Nanobody mutations against a Methylobacterium DUF6894 domain-containing protein

Target, the DUF6894 domain-containing protein: MPRYFFNIRDRTGLIDDPDGDEVASVAAVQVLAKAIVDDILGNPGTYGDPQAWQRRSFEITDETGDIVLVVPFDDRVADD

Starting nanobody binder, numbered sequentially along its chain: EVQLVESGGGLVQAGGSLRLSCVASGILISKLRMAWYRQPPGNERDWVATIPIFLKFYADSVKGRFTVSRDNAKNTLYLQMNSLEPEDTATYYCWDRGNNIWGQGTLVTVSS

The two are predicted to dock like this:
């Protein structure tokens, strides 16, 4: 099963996912990443200020280090 | 179907340590949004720790004493509990937030 790394990009740099996760496809990676974003933004008591998170994105790489997907934490539709 | 089974609870003296395990079946834990909760006797469930991917988040009451981790090869979520206090006495549950599935719980009793 392919392994993907859910790195987090913020203004100051990249926070590397040290282990990665096995996920069947890039489509499944997108579904999982969106679910994690929704959880983080929906639970500020657990994860902190959602506005700080909304400036971040997942920068997801495969085992070769290639970026396969970028998922912003900003969940607003278009010009929110 | 996803099932979660906790283990590792027991009786320990104050200042002691325990490691709880939560074994998932029916799906890989790497795809689960997992958390630990605890329910002290006669009280509501309280959040303890969350590990949405590789980042770890803790309730203030356990920060510095408890560590959440996961081992994807063993399909297991862990809670390492150090410097235990009588106030940590509770039934401890793991929770898959994505599927809203709870384990049956494992009792931790900390004696003074």
């Amino acid at each position: 099963m392919p392994r993907y790394f859910f790195n987090i990009r913020d203004r100051t740099g990249l926070i590397d996912d040290p282990d990665g996760d096995e996920v069947a496809s890039v489509a499944a990676v997108q579904v999982l990443a969106k679910a994690i974003v929704d959880d983080i933004l929906g639970n500020p008591g657990t994860y902190g200020d959602p506005q700080a998170w909304q400036r971040r994105s997942f920068e997801i790489t495969d085992e070769t280090g290639d970026i396969v997907l970028v998922v912003p934490f900003d969940d607003r539709v278009a010009d929110d | 179907e996803v099932q979660l089974v906790e283990s590792g609870g027991g009786l320990v003296q104050a200042g002691g340590s325990l490691r709880l395990s939560c074994v998932a079946s029916g799906i890989l834990i790497s795809k689960l949004r997992m958390a630990w909760y605890r329910q002290p006797p006669g009280n509501e469930r309280d959040w303890v720790a969350t590990i949405p991917i590789f980042l770890k988040f803790y309730a203030d009451s356990v920060k510095g004493r408890f560590t959440v981790s996961r081992d994807n090869a063993k399909n297991t979520l862990y809670l390492q509990m150090n410097s235990l206090e009588p106030e940590d006495t509770a039934t401890y549950y793991c929770w898959d937030r994505g599927n809203n599935i709870w384990g049956q719980g494992t009792l931790v009793t900390v004696s003074s």

Nothing here is measured; every structure and every effect on binding is a computed prediction.

1. Is Ser30Arg/Thr50Met expected to increase the binder's affinity for the target? In the starting baseline, binder Ser30 (CDR1) grazes target Asp21, and Thr50 (CDR2) rests on target Tyr47. Prediction: No; a decrease is expected. The candidate has no reliable pose. Both side chains grow, so crowding is possible, but neither can be singled out.

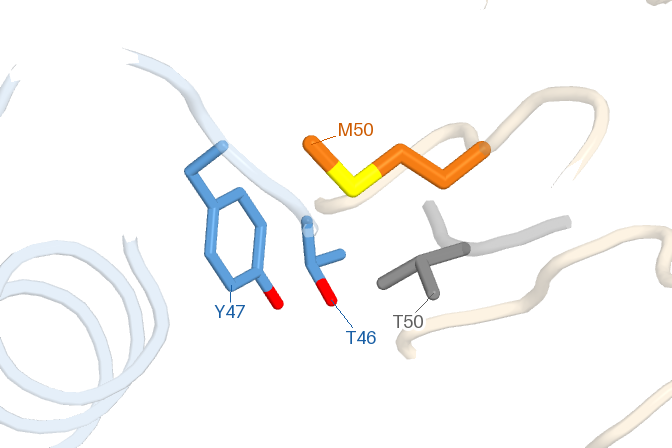
Thr50Met near target Thr46 and Tyr47, with the old side chain gray, the new one orange and target residues blue. Only one of the repeated predictions is pictured each time, with dashes for its possible hydrogen bonds; the text goes by what most predictions agree on, which may be fewer bonds.

2. In what direction, if any, would Pro52Glu/Phe54Leu move binding? In CDR2, Pro52 touches target Tyr47, while Phe54 spans target Ile8, Ile15, Asp16, Asp17 and Pro18. Prediction: Downward. The placement becomes uncertain. Glutamate may be unwelcome on this acidic target, and leucine may cover less surface than the ring.

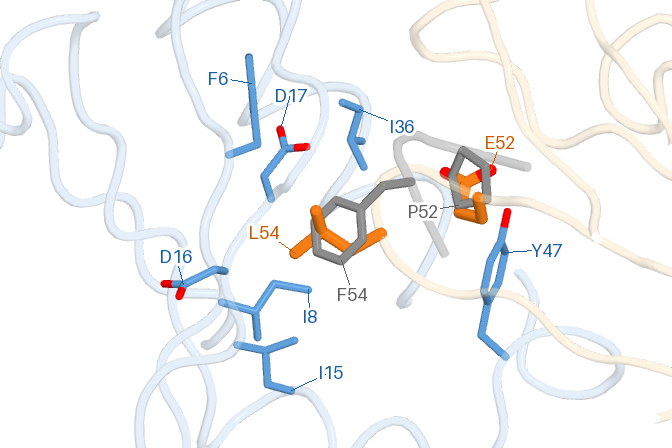
Pro52Glu/Phe54Leu with target Ile8, Ile15, Asp17 and Tyr47.

3. Would you expect Phe57Trp/Arg97Ala to loosen the binder's hold? Phe57 (CDR2) lies against target Tyr47 and Trp53, and Arg97 (CDR3) forms a salt bridge with target Asp39. Prediction: Yes, it loosens. No dependable complex emerges. Alanine cannot pair with Asp39, a plausible cause, though the larger ring may also matter.

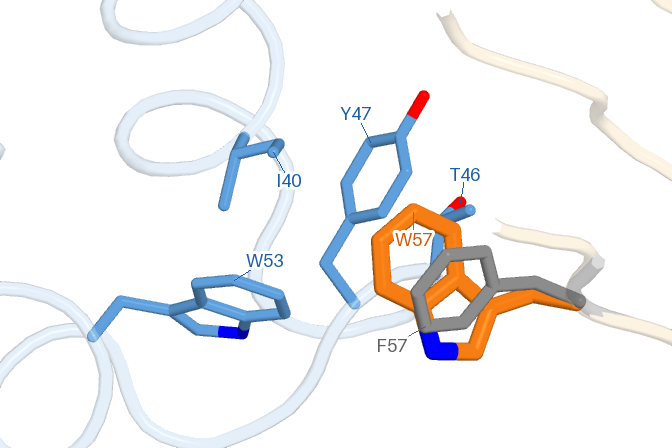
Phe57Trp laid onto the earlier design's pose, near target Tyr47 and Trp53.

4. Is the interaction likely to be reinforced by Phe57Val/Arg97Gln? These replace the same ring on target Tyr47 and Trp53 and the same partner of target Asp39. Prediction: No, likely undermined. The pose is again unresolved. Glutamine is polar but uncharged and valine has little reach, so both contacts may suffer.

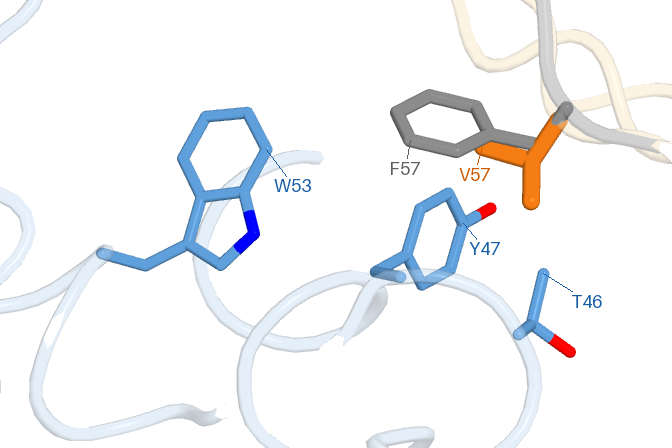
Phe57Val laid onto the earlier design's pose, near target Thr46, Tyr47 and Trp53.

5. What would Leu32Tyr/Arg33Leu/Ile53Leu do to complex formation? In CDR1, binder Leu32 has no steady contact and Arg33 lies on target Ala35 and Ile36. Ile53 (CDR2) touches target Ile36 and Phe58. Prediction: Complex formation is favoured, and this becomes the baseline. Tyr32 reaches target Asp21 and Leu32, Leu33 meets target Ile36 and Asp39, and Leu53 adds target Phe6 to its contacts. Broader nonpolar packing probably helps, though the credit cannot be divided.

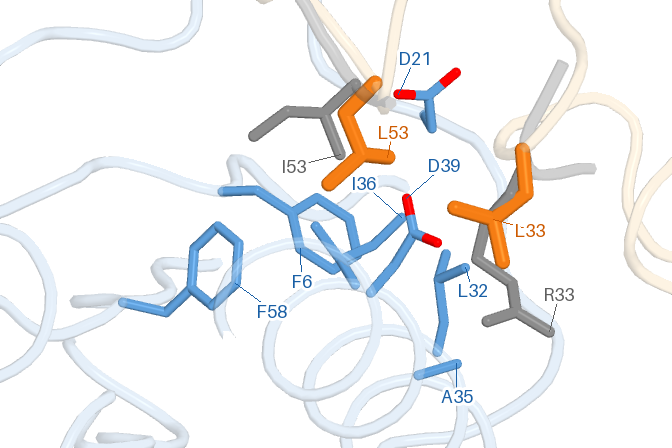
Arg33Leu/Ile53Leu with target Phe6, Ile36, Asp39 and Phe58.

6. Is Tyr32Ser/Pro52Lys harmful or helpful to the complex? Binder Tyr32 covers target Asp21 and Leu32, and Pro52 now sits against target Ile36 and Tyr47. Prediction: Very harmful. No trustworthy pose remains. Serine gives up the ring, and lysine probably brings charge into a nonpolar spot.

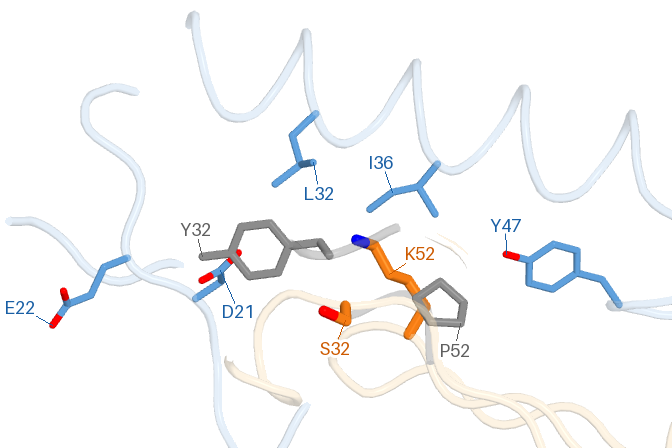
Tyr32Ser/Pro52Lys with target Asp21, Leu32, Ile36 and Tyr47.

7. Is Tyr32Leu/Arg97Ser expected to increase affinity? Binder Tyr32 leans on target Asp21 and Leu32, while Arg97 pairs with target Asp39. Prediction: No; a large decrease is expected. The binder cannot be placed with confidence. The starting design tolerates leucine at 32, which suggests that the lost charge contributes.

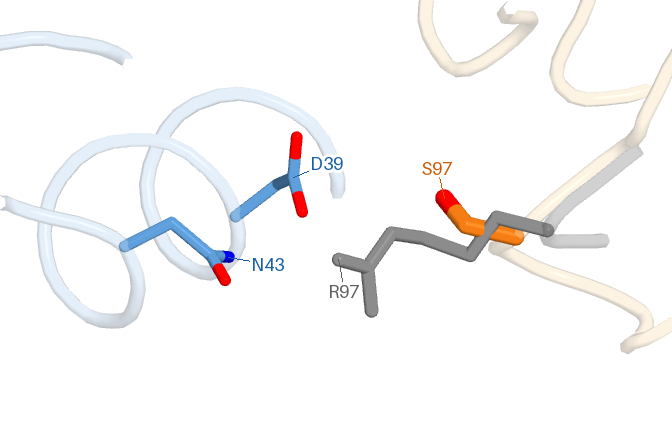
Arg97Ser near target Asp39 and Asn43.

8. Which way, if any, would Pro52Val move binding? Binder Pro52 contacts target Ile36 and Tyr47. Prediction: Upward, giving a new baseline. Valine touches the same two residues, so the contacts alone do not explain the gain. Its compact, branched shape may fit better, or the loop may relax without proline.

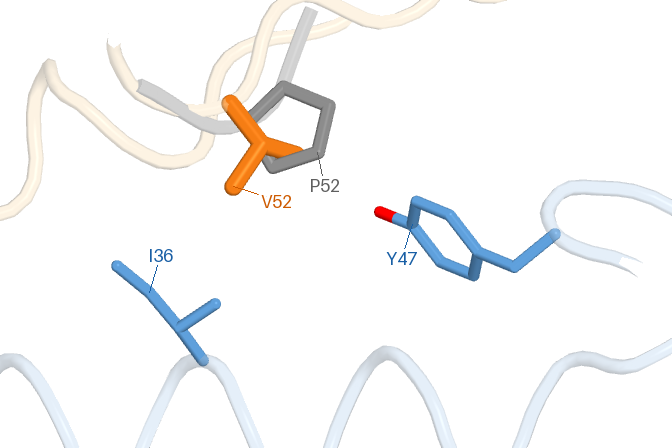
Pro52Val beside target Ile36 and Tyr47.

9. Would you expect Ile29Ala/Phe54Pro/Phe57Pro to loosen the hold? Ile29 (CDR1) has no lasting contact, Phe54 covers target Ile8 and Ile15 through Pro18, and Phe57 meets target Tyr47 and Trp53. Prediction: Yes, it loosens greatly. Ala29 brushes target Leu32, Pro54 keeps only target Ile8 and Asp17, and Pro57 trades target Trp53 for Thr46. Binder Leu55 picks up Trp53, but Leu53 loses target Ile36 and Phe58. Two prolines probably reshape CDR2 as well as shrinking its surface.

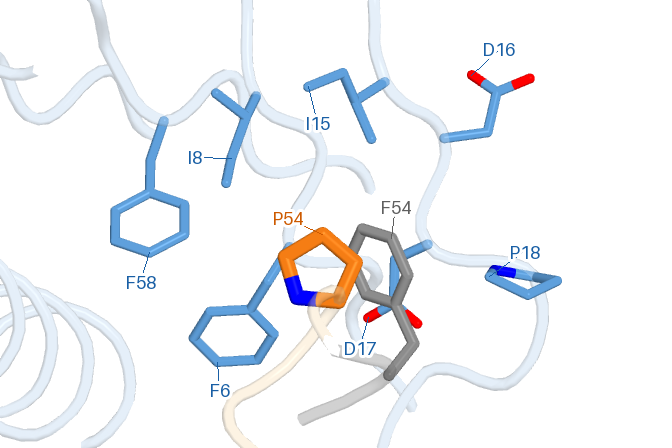
Phe54Pro with target Ile8, Ile15, Asp16, Asp17 and Pro18.

10. Is the interaction likely to be reinforced by Lys56Arg/Arg97Lys? Lys56 (CDR2) makes no steady contact, while Arg97 pairs with target Asp39 and here hydrogen-bonds to target Asn43. Prediction: Yes, likely reinforced, and both mutations join the baseline. Lys97 keeps the salt bridge without the hydrogen bond, and Arg56 gains no partner. The improvement is unexplained, but positive charge at 97 seems more important than arginine itself.

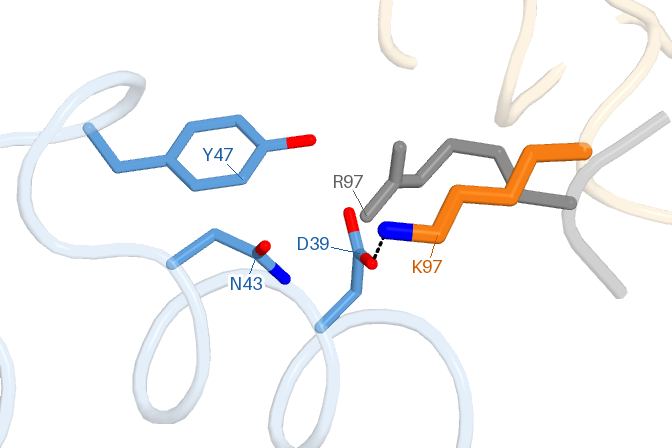
Arg97Lys near target Asp39, Asn43 and Tyr47.

11. Predict the effect of Phe54Tyr on complex formation. Binder Phe54 lies across target Ile8 and Ile15 through Pro18. Prediction: Essentially unaffected, so the baseline keeps Phe54. Tyrosine hydrogen-bonds to the backbone of target Phe6 and retains Asp17 and Pro18, but loses Ile8, Ile15 and Asp16. Binder Thr50 also reaches target Thr46. The gains appear to offset the lost packing.

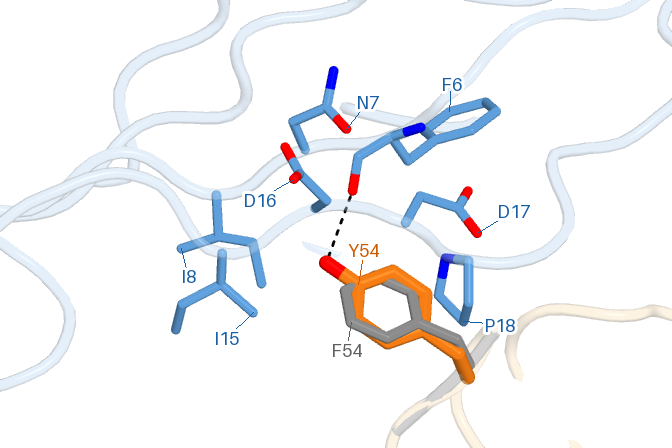
Phe54Tyr with target Phe6, Ile8, Ile15, Asp17 and Pro18.

12. Is Val52Ile/Leu53Tyr harmful or helpful? Binder Val52 touches target Ile36 and Tyr47, and Leu53 nestles against target Phe6, Ile36 and Phe58. Prediction: Strongly harmful. The model settles on no convincing pose. Enlarging two neighbours may overfill the space around Ile36, although either could be responsible.

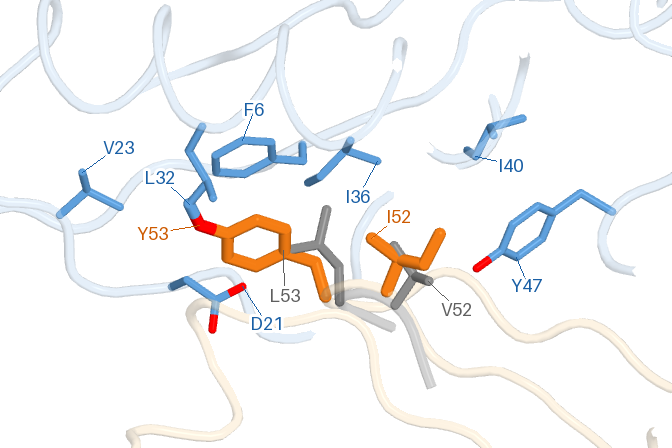
Val52Ile/Leu53Tyr with target Phe6, Ile36 and Tyr47.

13. Is Leu28Gly/Ser30Asn expected to increase affinity? Neither CDR1 residue touches the target consistently in this baseline. Prediction: Yes, an increase is expected, and both are carried forward. The new residues make no steady contact either, though binder Thr50 gains target Thr46. The effect may be indirect, perhaps through the shape of CDR1.

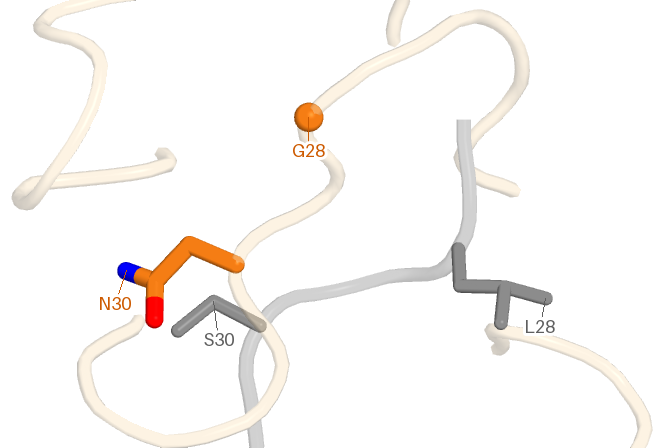
Leu28Gly/Ser30Asn, with no target residue close enough to be drawn.

14. In what direction, if any, would Gly98Leu move binding? Gly98 (CDR3) has no regular target partner. Prediction: Upward, and the baseline takes on Leu98. Leucine only skims target Leu32 and Ala35. Binder Tyr32 gains target Val23, while Thr50 loses target Thr46 and Leu55 loses target Ile8. A small shift in seating may matter more than leucine's own contacts.

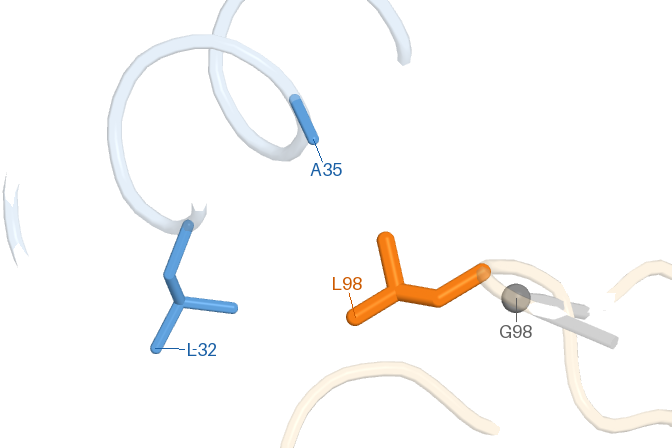
Gly98Leu near target Leu32 and Ala35.

15. Would you expect Tyr32Ser/Leu53Asp to loosen the hold? Binder Tyr32 covers target Asp21, Val23 and Leu32 and hydrogen-bonds to the Glu22 backbone. Leu53 contacts target Phe6, Ile36 and Phe58. Prediction: Yes, it loosens sharply. Ser32 hydrogen-bonds to target Asp21 and still touches Leu32, but loses Val23 and Glu22. Asp53 keeps only target Phe6 and lies near the like charges of Asp17 and Asp21. Binder Phe54 loses target Asp16, while Leu33 gains target Ala35 and Ile36. Repulsion and lost packing probably outweigh the additions.

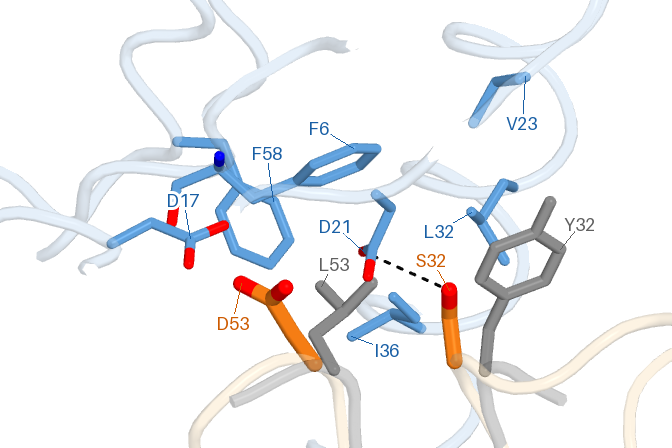
Tyr32Ser/Leu53Asp with target Phe6, Asp17, Asp21, Ile36 and Phe58.

16. Is the interaction likely to be reinforced by Tyr32Glu/Phe57Trp/Lys97Arg? Binder Tyr32 engages target Asp21 through Val23 and Leu32, Phe57 meets target Tyr47 and Trp53, and Lys97 pairs with target Asp39. Prediction: No, likely undermined. Glu32 still touches target Leu32 and Asp21, but brings like charge to the latter and loses Glu22 and Val23. Trp57 adds target Thr46, Arg97 keeps the salt bridge, and Leu33 gains target Ile36. Glutamate is the likeliest cause, though it is not tested alone.

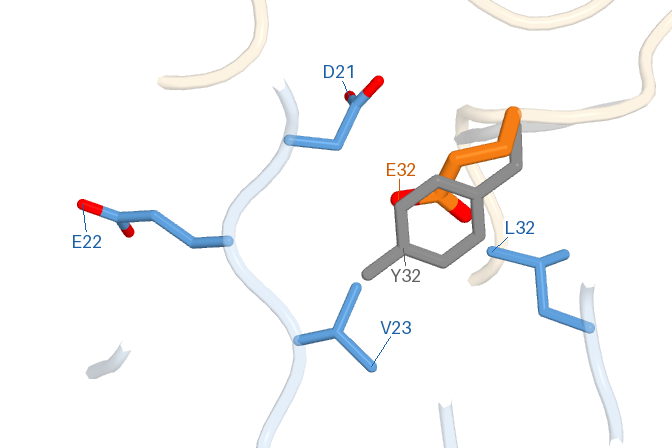
Tyr32Glu with target Asp21, Glu22, Val23 and Leu32.

The best design overall is candidate 14, which carries Leu28Gly/Ser30Asn/Leu32Tyr/Arg33Leu/Pro52Val/Ile53Leu/Lys56Arg/Arg97Lys/Gly98Leu. It is predicted to bind far better than the start, with a confidently modelled interface.

Final sequence: EVQLVESGGGLVQAGGSLRLSCVASGIGINKYLMAWYRQPPGNERDWVATIVLFLRFYADSVKGRFTVSRDNAKNTLYLQMNSLEPEDTATYYCWDKLNNIWGQGTLVTVSS

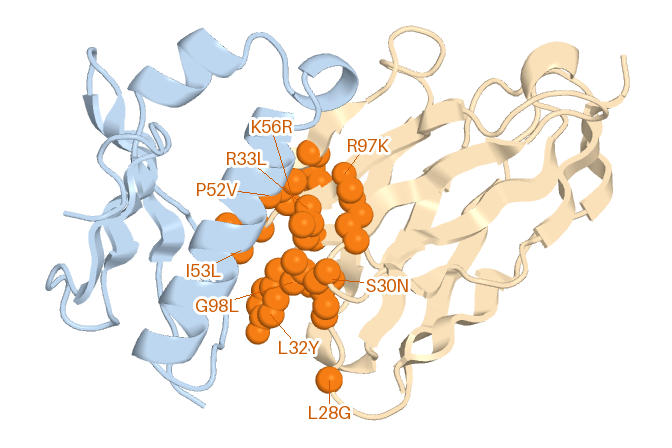
The final complex, with the target pale blue, the binder pale orange and side chains that differ from the start as orange spheres.

The predictions favour a nonpolar CDR2 at the centre of the interface. Compact Val52 and Leu53 share target Ile36, with Val52 also on Tyr47 and Leu53 on Phe6 and Phe58. Binder Phe54 covers target Ile8 and Ile15 through Pro18, and tyrosine serves about equally there. Binder Phe57 meets target Tyr47 and Trp53, supported by Thr50 on Tyr47 and framework Trp47 on target Thr46.

Around this centre, the models favour binder Tyr32 across target Asp21 through Val23 and Leu32, and positive charge facing the target's aspartates. Binder Lys97 pairs with Asp39, which Leu33 also touches, and framework Arg70 pairs with Asp21.

They disfavour candidates with a neutral residue at binder position 97, acids at 32 or 53, charge at 52, extra bulk at 52 and 53 together, or prolines at 54 and 57. Each of these warnings comes from combined mutations, so the individual causes remain inferences.